Designing a minibinder against a DUF1330 protein

The target is a DUF1330 domain-containing protein from Actinomycetes, possibly one domain of a longer chain. The site comprises a helix, nearby loops and parts of several strands.

Target sequence: MAKGYWVSVYPAISGPERLTAYDKLAGAAVQAGGGRVLSVGGRVVAHEAGITQRVVLIEFDSFEQAVAAYESEAYQKALVALPDSFERDFRIVEGVERDFRIIGGVY

Starting binder sequence: SSKEEIIRMLERMLDILDEMVDEIERRMEENGGDDEDDEEAEEILWILYNMEFMIGAILYKIKNQ

In silico complex, binder last:
């Protein structure tokens, strides 16, 4: 089964922000949804149209699980605490099927 | 129990992190928000926010075992 991923790009922090309430609730909600953090606060190199901003990557066992985690009561509650000033580029993405066979190639 | 003790310690860590974030954000407001010191402070803020996120995840795991 292909994995599911949360990919979010955060804006620069400008002025006083109250992200602490969101972070505490979001950490619990992601754990409850079965998410695994792959990257948080790591270095970013941007090319072409990309921008150098903080990126967070979280892996789930399936695309459906990633969607369900976002829609969960726990995570929706965390979103209420996210300041309006944080307009993230937030995407849920389906991964490549691991056993997928390409003509001439095998993983 | 030691489980309850670990939970209390993690909750104290969240309180300390909250205080650190509040202090850094307060100093950024006083400095006007555009100098190189504010860029370093923002990097530290993101690290502190990430720590709070991870502690929240740990607390959930421990409380729901």

The binder has 65 residues and two helices, and begins with no reliable pose on the target. Every structure and effect described here is computed, not measured. Replacements are always in the binder, and each variant is compared with the working design, the best one so far.

Are E42D, L45K and Y60D together expected to enhance or reduce affinity? They are expected to reduce it. All three lie in the second helix, but neither design has a dependable pose, so contacts cannot explain the drop. The starting sequence stays.

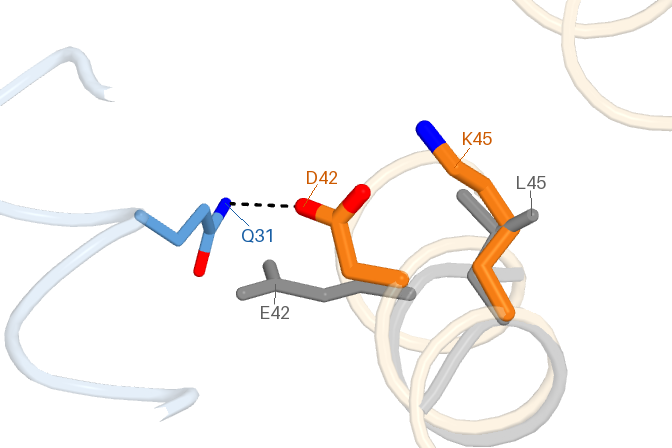
E42D and L45K with target Q31, the old binder laid onto the new pose; in close-ups, old side chains are gray, new ones orange and target residues blue. The close-ups each come from a single predicted structure, whose polar contacts are dashed; the description keeps to bonds found in a majority of the models.

Does predicted binding go up, go down or stay flat after A57M? Up. A credible pose appears, with M57 in the second helix lying against target G27, Q31 and V37. Glycine leaves room on the target helix, which a long, flexible methionine probably fills better than alanine can. A57M enters the working design.

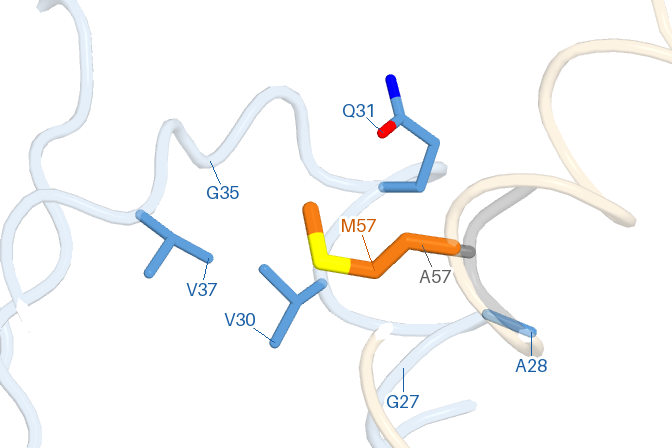
A57M with target G27, V30, Q31 and V37.

Is the binder predicted to bind better with W46L? No, worse. W46, in the second helix, rests among target Y10, I13, L19, R54 and F86, and with leucine the pose becomes uncertain. The smaller side chain probably cannot span this largely hydrophobic patch. W46 stays.

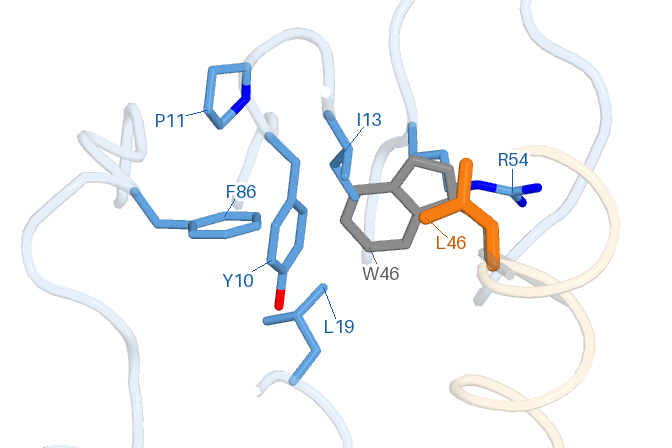
W46L with target Y10, I13, L19, R54 and F86.

Does a variant with E42D, Y49H and G56S gain or lose predicted affinity? It gains. H49 keeps the tyrosine's contacts with target L19, T20 and D23, but trades a hydrogen bond to the target E17 backbone for one to D23. S56 settles against target K24 and G27, which glycine only grazed. D42 gives up the glutamate's contacts with target A12 and I13, and its backbone hydrogen-bonds to target R54. The credit cannot be divided, and all three are carried forward.

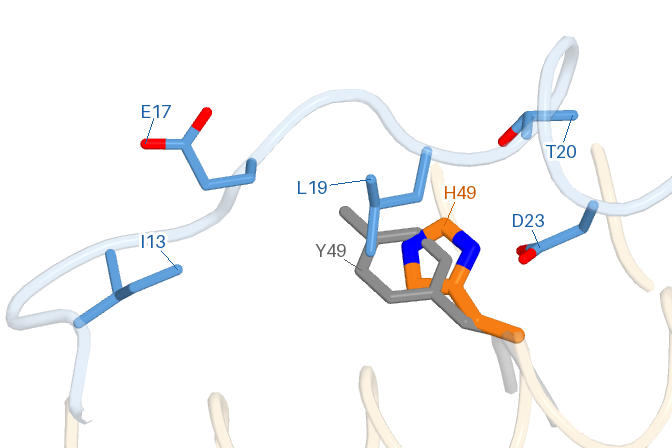
Y49H with target E17, L19, T20 and D23.

Would E25Q, E52D and F53Y leave predicted binding unaffected? No, it drops sharply, and no trustworthy pose remains. E25, in the first helix, loses the charge behind its salt bridge to target R18. Position 52, previously close to target D23, stays acidic, and tyrosine adds a hydroxyl where F53 met the nonpolar target A26, G27 and V30. Any of these could contribute, and none is kept.

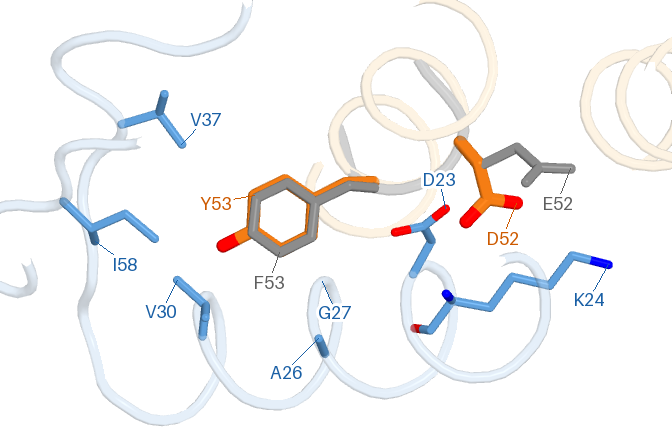
F53Y and E52D, laid onto the earlier pose, with target D23, A26, G27 and V30.

Should E25D, H49N and F53D be expected to strengthen or weaken binding? They are expected to weaken it greatly, again leaving the pose unresolved. Shorter side chains at 25 and 49 may fail to reach target R18 and D23, while aspartate at 53 puts a charge where a ring covered nonpolar surface. The working design is unchanged.

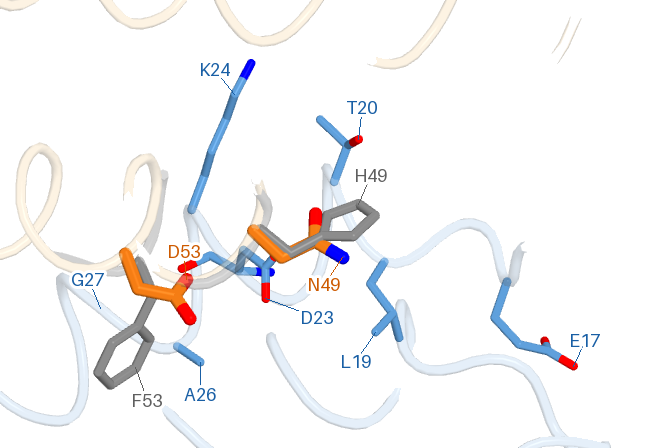
F53D and H49N, laid onto the earlier pose, with target L19, D23, A26 and G27.

Is modelled binding up, down or flat after M28W? Flat. M28, in the first helix, has no consistent partner, and tryptophan only brushes target I13. Although binder W46 gains contact with I13, the new ring seems to bury too little to matter. M28 stays.

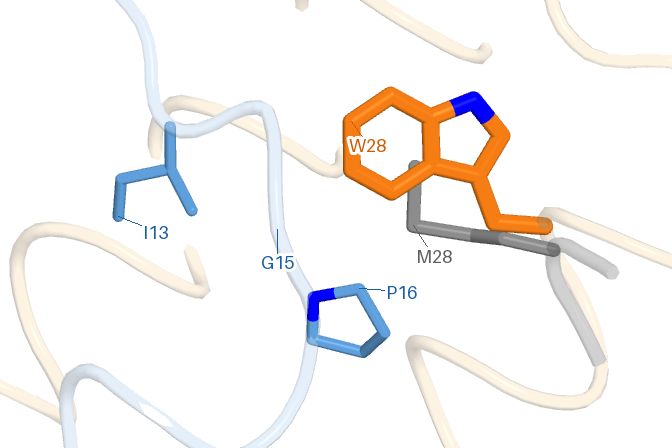
M28W with target I13, G15 and P16.

Does V21E improve predicted binding? No, it worsens it. V21, in the first helix, lightly touches target T20, whereas glutamate hydrogen-bonds to it, and binder W46 gains contact with target I13. These contacts do not explain the loss, though partly burying a charge may cost more than the bond returns. V21 stays.

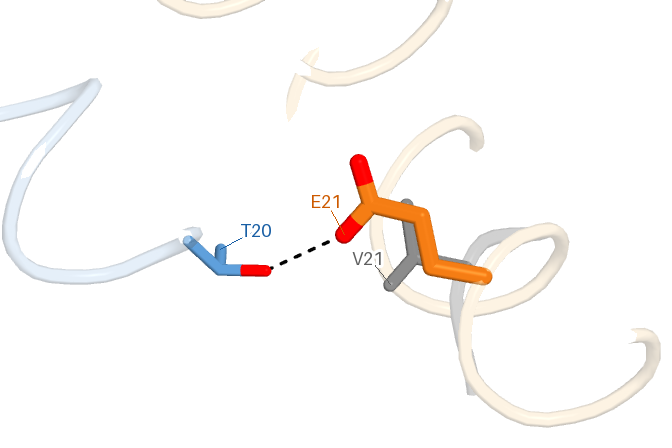
V21E with target T20.

Is affinity predicted to be gained or lost with D22E? Neither, it is roughly conserved. This first-helix position exchanges a salt bridge with target R18 for a place near the like-charged target E17, while binder W46 again picks up target I13. The bridge appears dispensable, perhaps because binder E25 also pairs with R18. D22 stays.

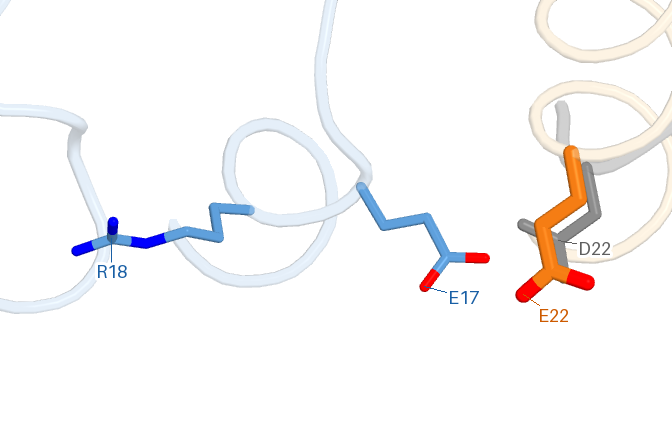
D22E with target E17 and R18.

Is it true that E52R, M54E and Y60F would leave modelled binding unaffected? No, it falls, and the pose is no longer secure. Arginine removes the like-charge pairing with target D23, but glutamate puts a charge where M54 touched the hydrophobic target V37. Phenylalanine strips the hydroxyl from Y60, which lay against target A28, Q31 and A32. The cause is not isolated, and all three are dropped.

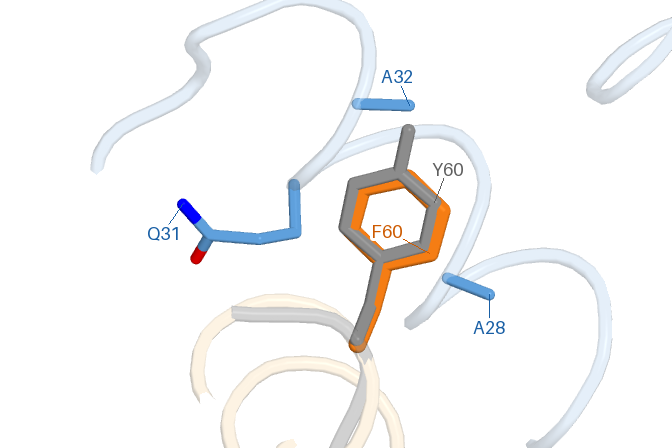
Y60F with target A28, Q31 and A32.

Are D22E, D42N and N50A expected to enhance or reduce affinity? They are expected to do neither. E22 loses the bridge to target R18, N42 only skims target I13 and R54, and A50 touches target V40 as asparagine did. New contacts from binder W46 to target I13 and binder M54 to target V40 may offset the losses. The working design stands.

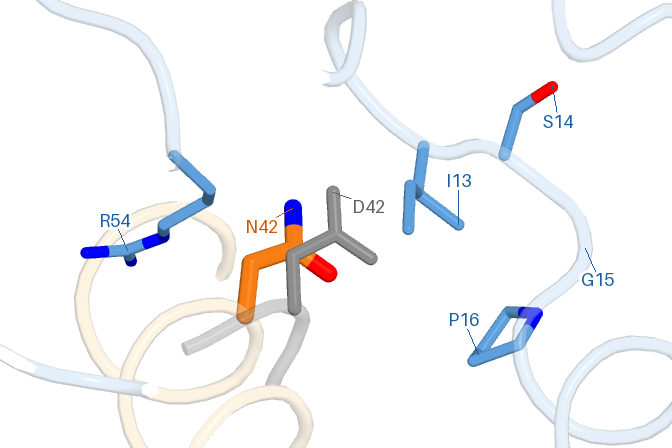
D42N with target I13, S14 and R54.

Which way does predicted binding move after E52I? Up, by a large margin. E52, in the second helix, holds a negative charge near target D23, whereas isoleucine nestles against target T20, D23 and K24. Relief of repulsion and added nonpolar contact probably both help. In the binder's first helix, D18 and V21 now engage target T20 and M28 meets target S14, although binder L45 leaves target P16. E52I joins the working design.

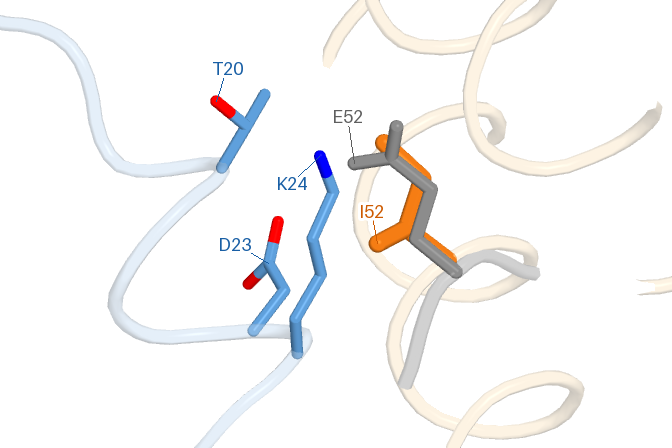
E52I with target T20, D23 and K24.

Is binding predicted to be better with E43D? No, about the same. Either acid at this second-helix position forms a salt bridge with target R54, so length seems to matter little. Binder D42 loses some contact with target S14 at no evident cost. E43 stays.

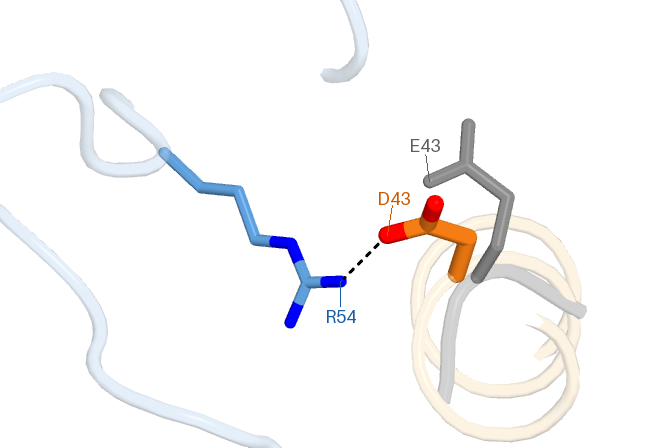
E43D with target R54.

Does the variant carrying D22E, W46E and H49Y gain or lose modelled affinity? It loses a great deal, along with any clear pose. Glutamate replaces the ring that covered target Y10, I13, R54 and V56, and tyrosine displaces the histidine bonded to target D23. W46E is the likeliest cause, since D22E was neutral and an earlier design docked with Y49, but it is not tested alone. None is retained.

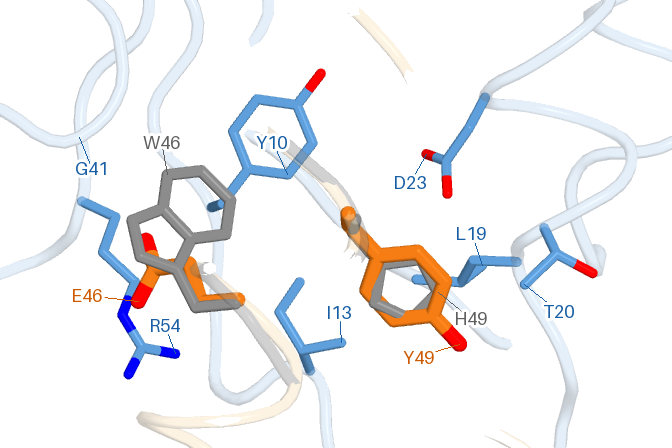
H49Y and W46E, laid onto the earlier pose, with target Y10, I13, D23 and R54.

Would predicted binding be unaffected by M28W, W46L and M54L? No, it falls steeply. L46 keeps only target R54 of the tryptophan's partners, and binder D42 loses its hydrogen bonds to the backbone of target I13 and S14. W28 meets target G15 in place of S14, and L54 reaches target V40 as well as V37. The hold on the target loop appears to loosen, and the variant is set aside.

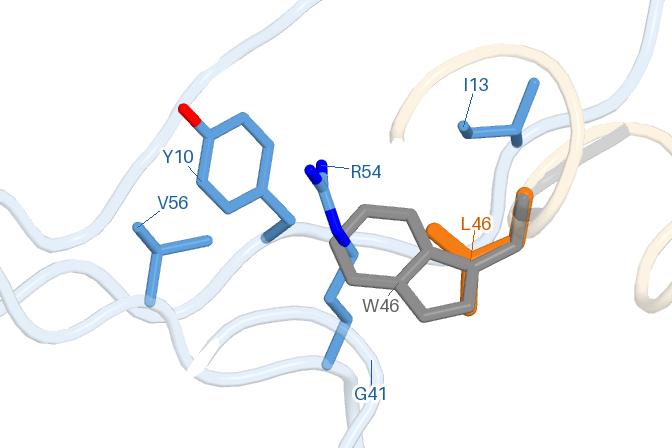
W46L with target Y10, I13, R54 and V56.

Is W46L alone, in the present working design, expected to enhance or reduce affinity? It is expected to reduce it. Leucine again abandons target Y10, I13 and V56, while binder D42 loses its bond to the I13 backbone and binder M28 leaves target S14. Tryptophan seems to steady its neighbors too, and it stays. The milder drop suggests that M28W, M54L or both added to the preceding loss.

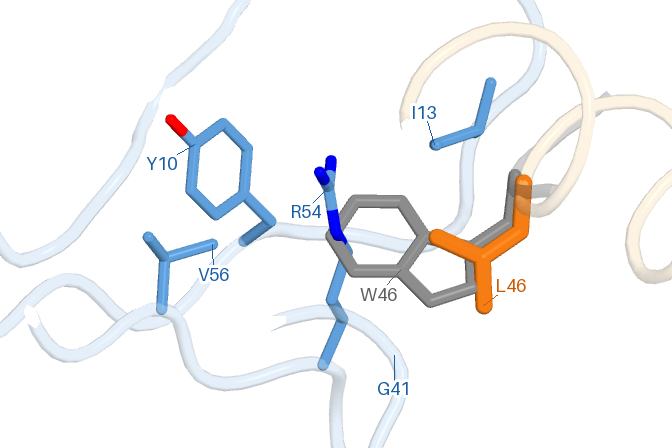
W46L with target Y10, I13, R54 and V56.

Does predicted binding rise, fall or hold after L45V, H49R and F53N? It falls a long way, and the placement becomes unreliable. Valine has less reach than L45, which touched target I13 and S14. Arginine could pair with target D23 but may fit poorly in the histidine's space, and asparagine removes the ring over target A26, G27 and V30. Their separate effects are unknown, and none is adopted.

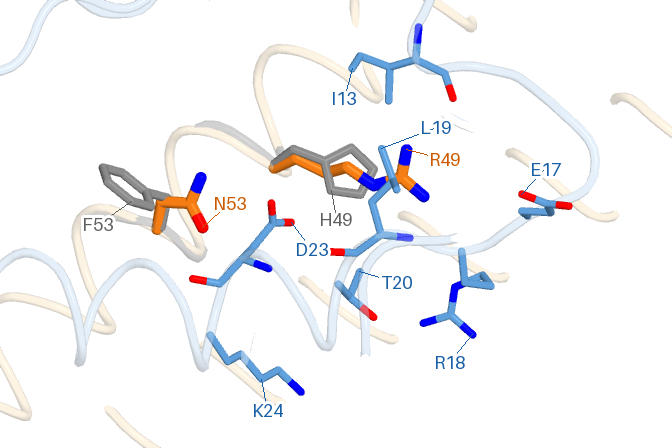
F53N and H49R, laid onto the earlier pose, with target I13, L19, T20 and D23.

The best design overall carries E42D, Y49H, E52I, G56S and A57M. It has a confidently modelled interface and is predicted to bind far better than the start.

Final binder sequence: SSKEEIIRMLERMLDILDEMVDEIERRMEENGGDDEDDEEADEILWILHNMIFMISMILYKIKNQ

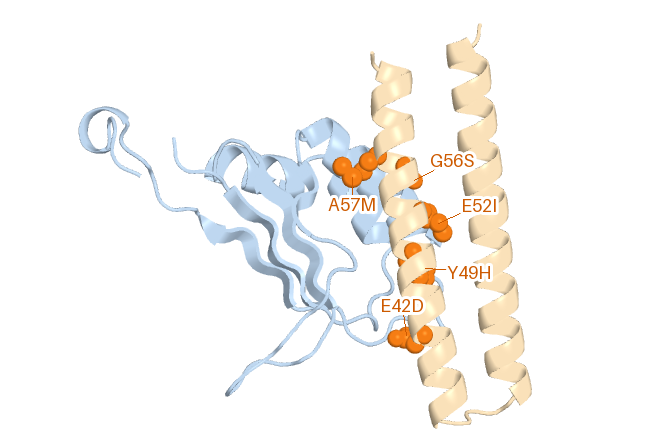
The final complex, with the target pale blue, the binder pale orange and side chains that differ from the start as orange spheres.

The predictions favor a binder whose second helix lays mostly nonpolar side chains along the site. The firmest evidence supports a large aromatic, W46, over target Y10, I13 and V56; an uncharged, hydrophobic I52 beside target T20, D23 and K24; and a long M57 reaching target G27, V30, Q31 and V37. Grouped replacements give weaker support to F53 on the nonpolar face of the target helix, H49 bonded to target D23, a small S56 over target G27, and keeping L45, M54 and Y60.

Around this core, binder acids meet target R18, K24 and R54, with some latitude at binder positions 22, 42 and 43. The predictions disfavor shrinking W46 or putting glutamate at binder position 21 or 52, and, less certainly, placing polar or charged groups at 46, 53 or 54.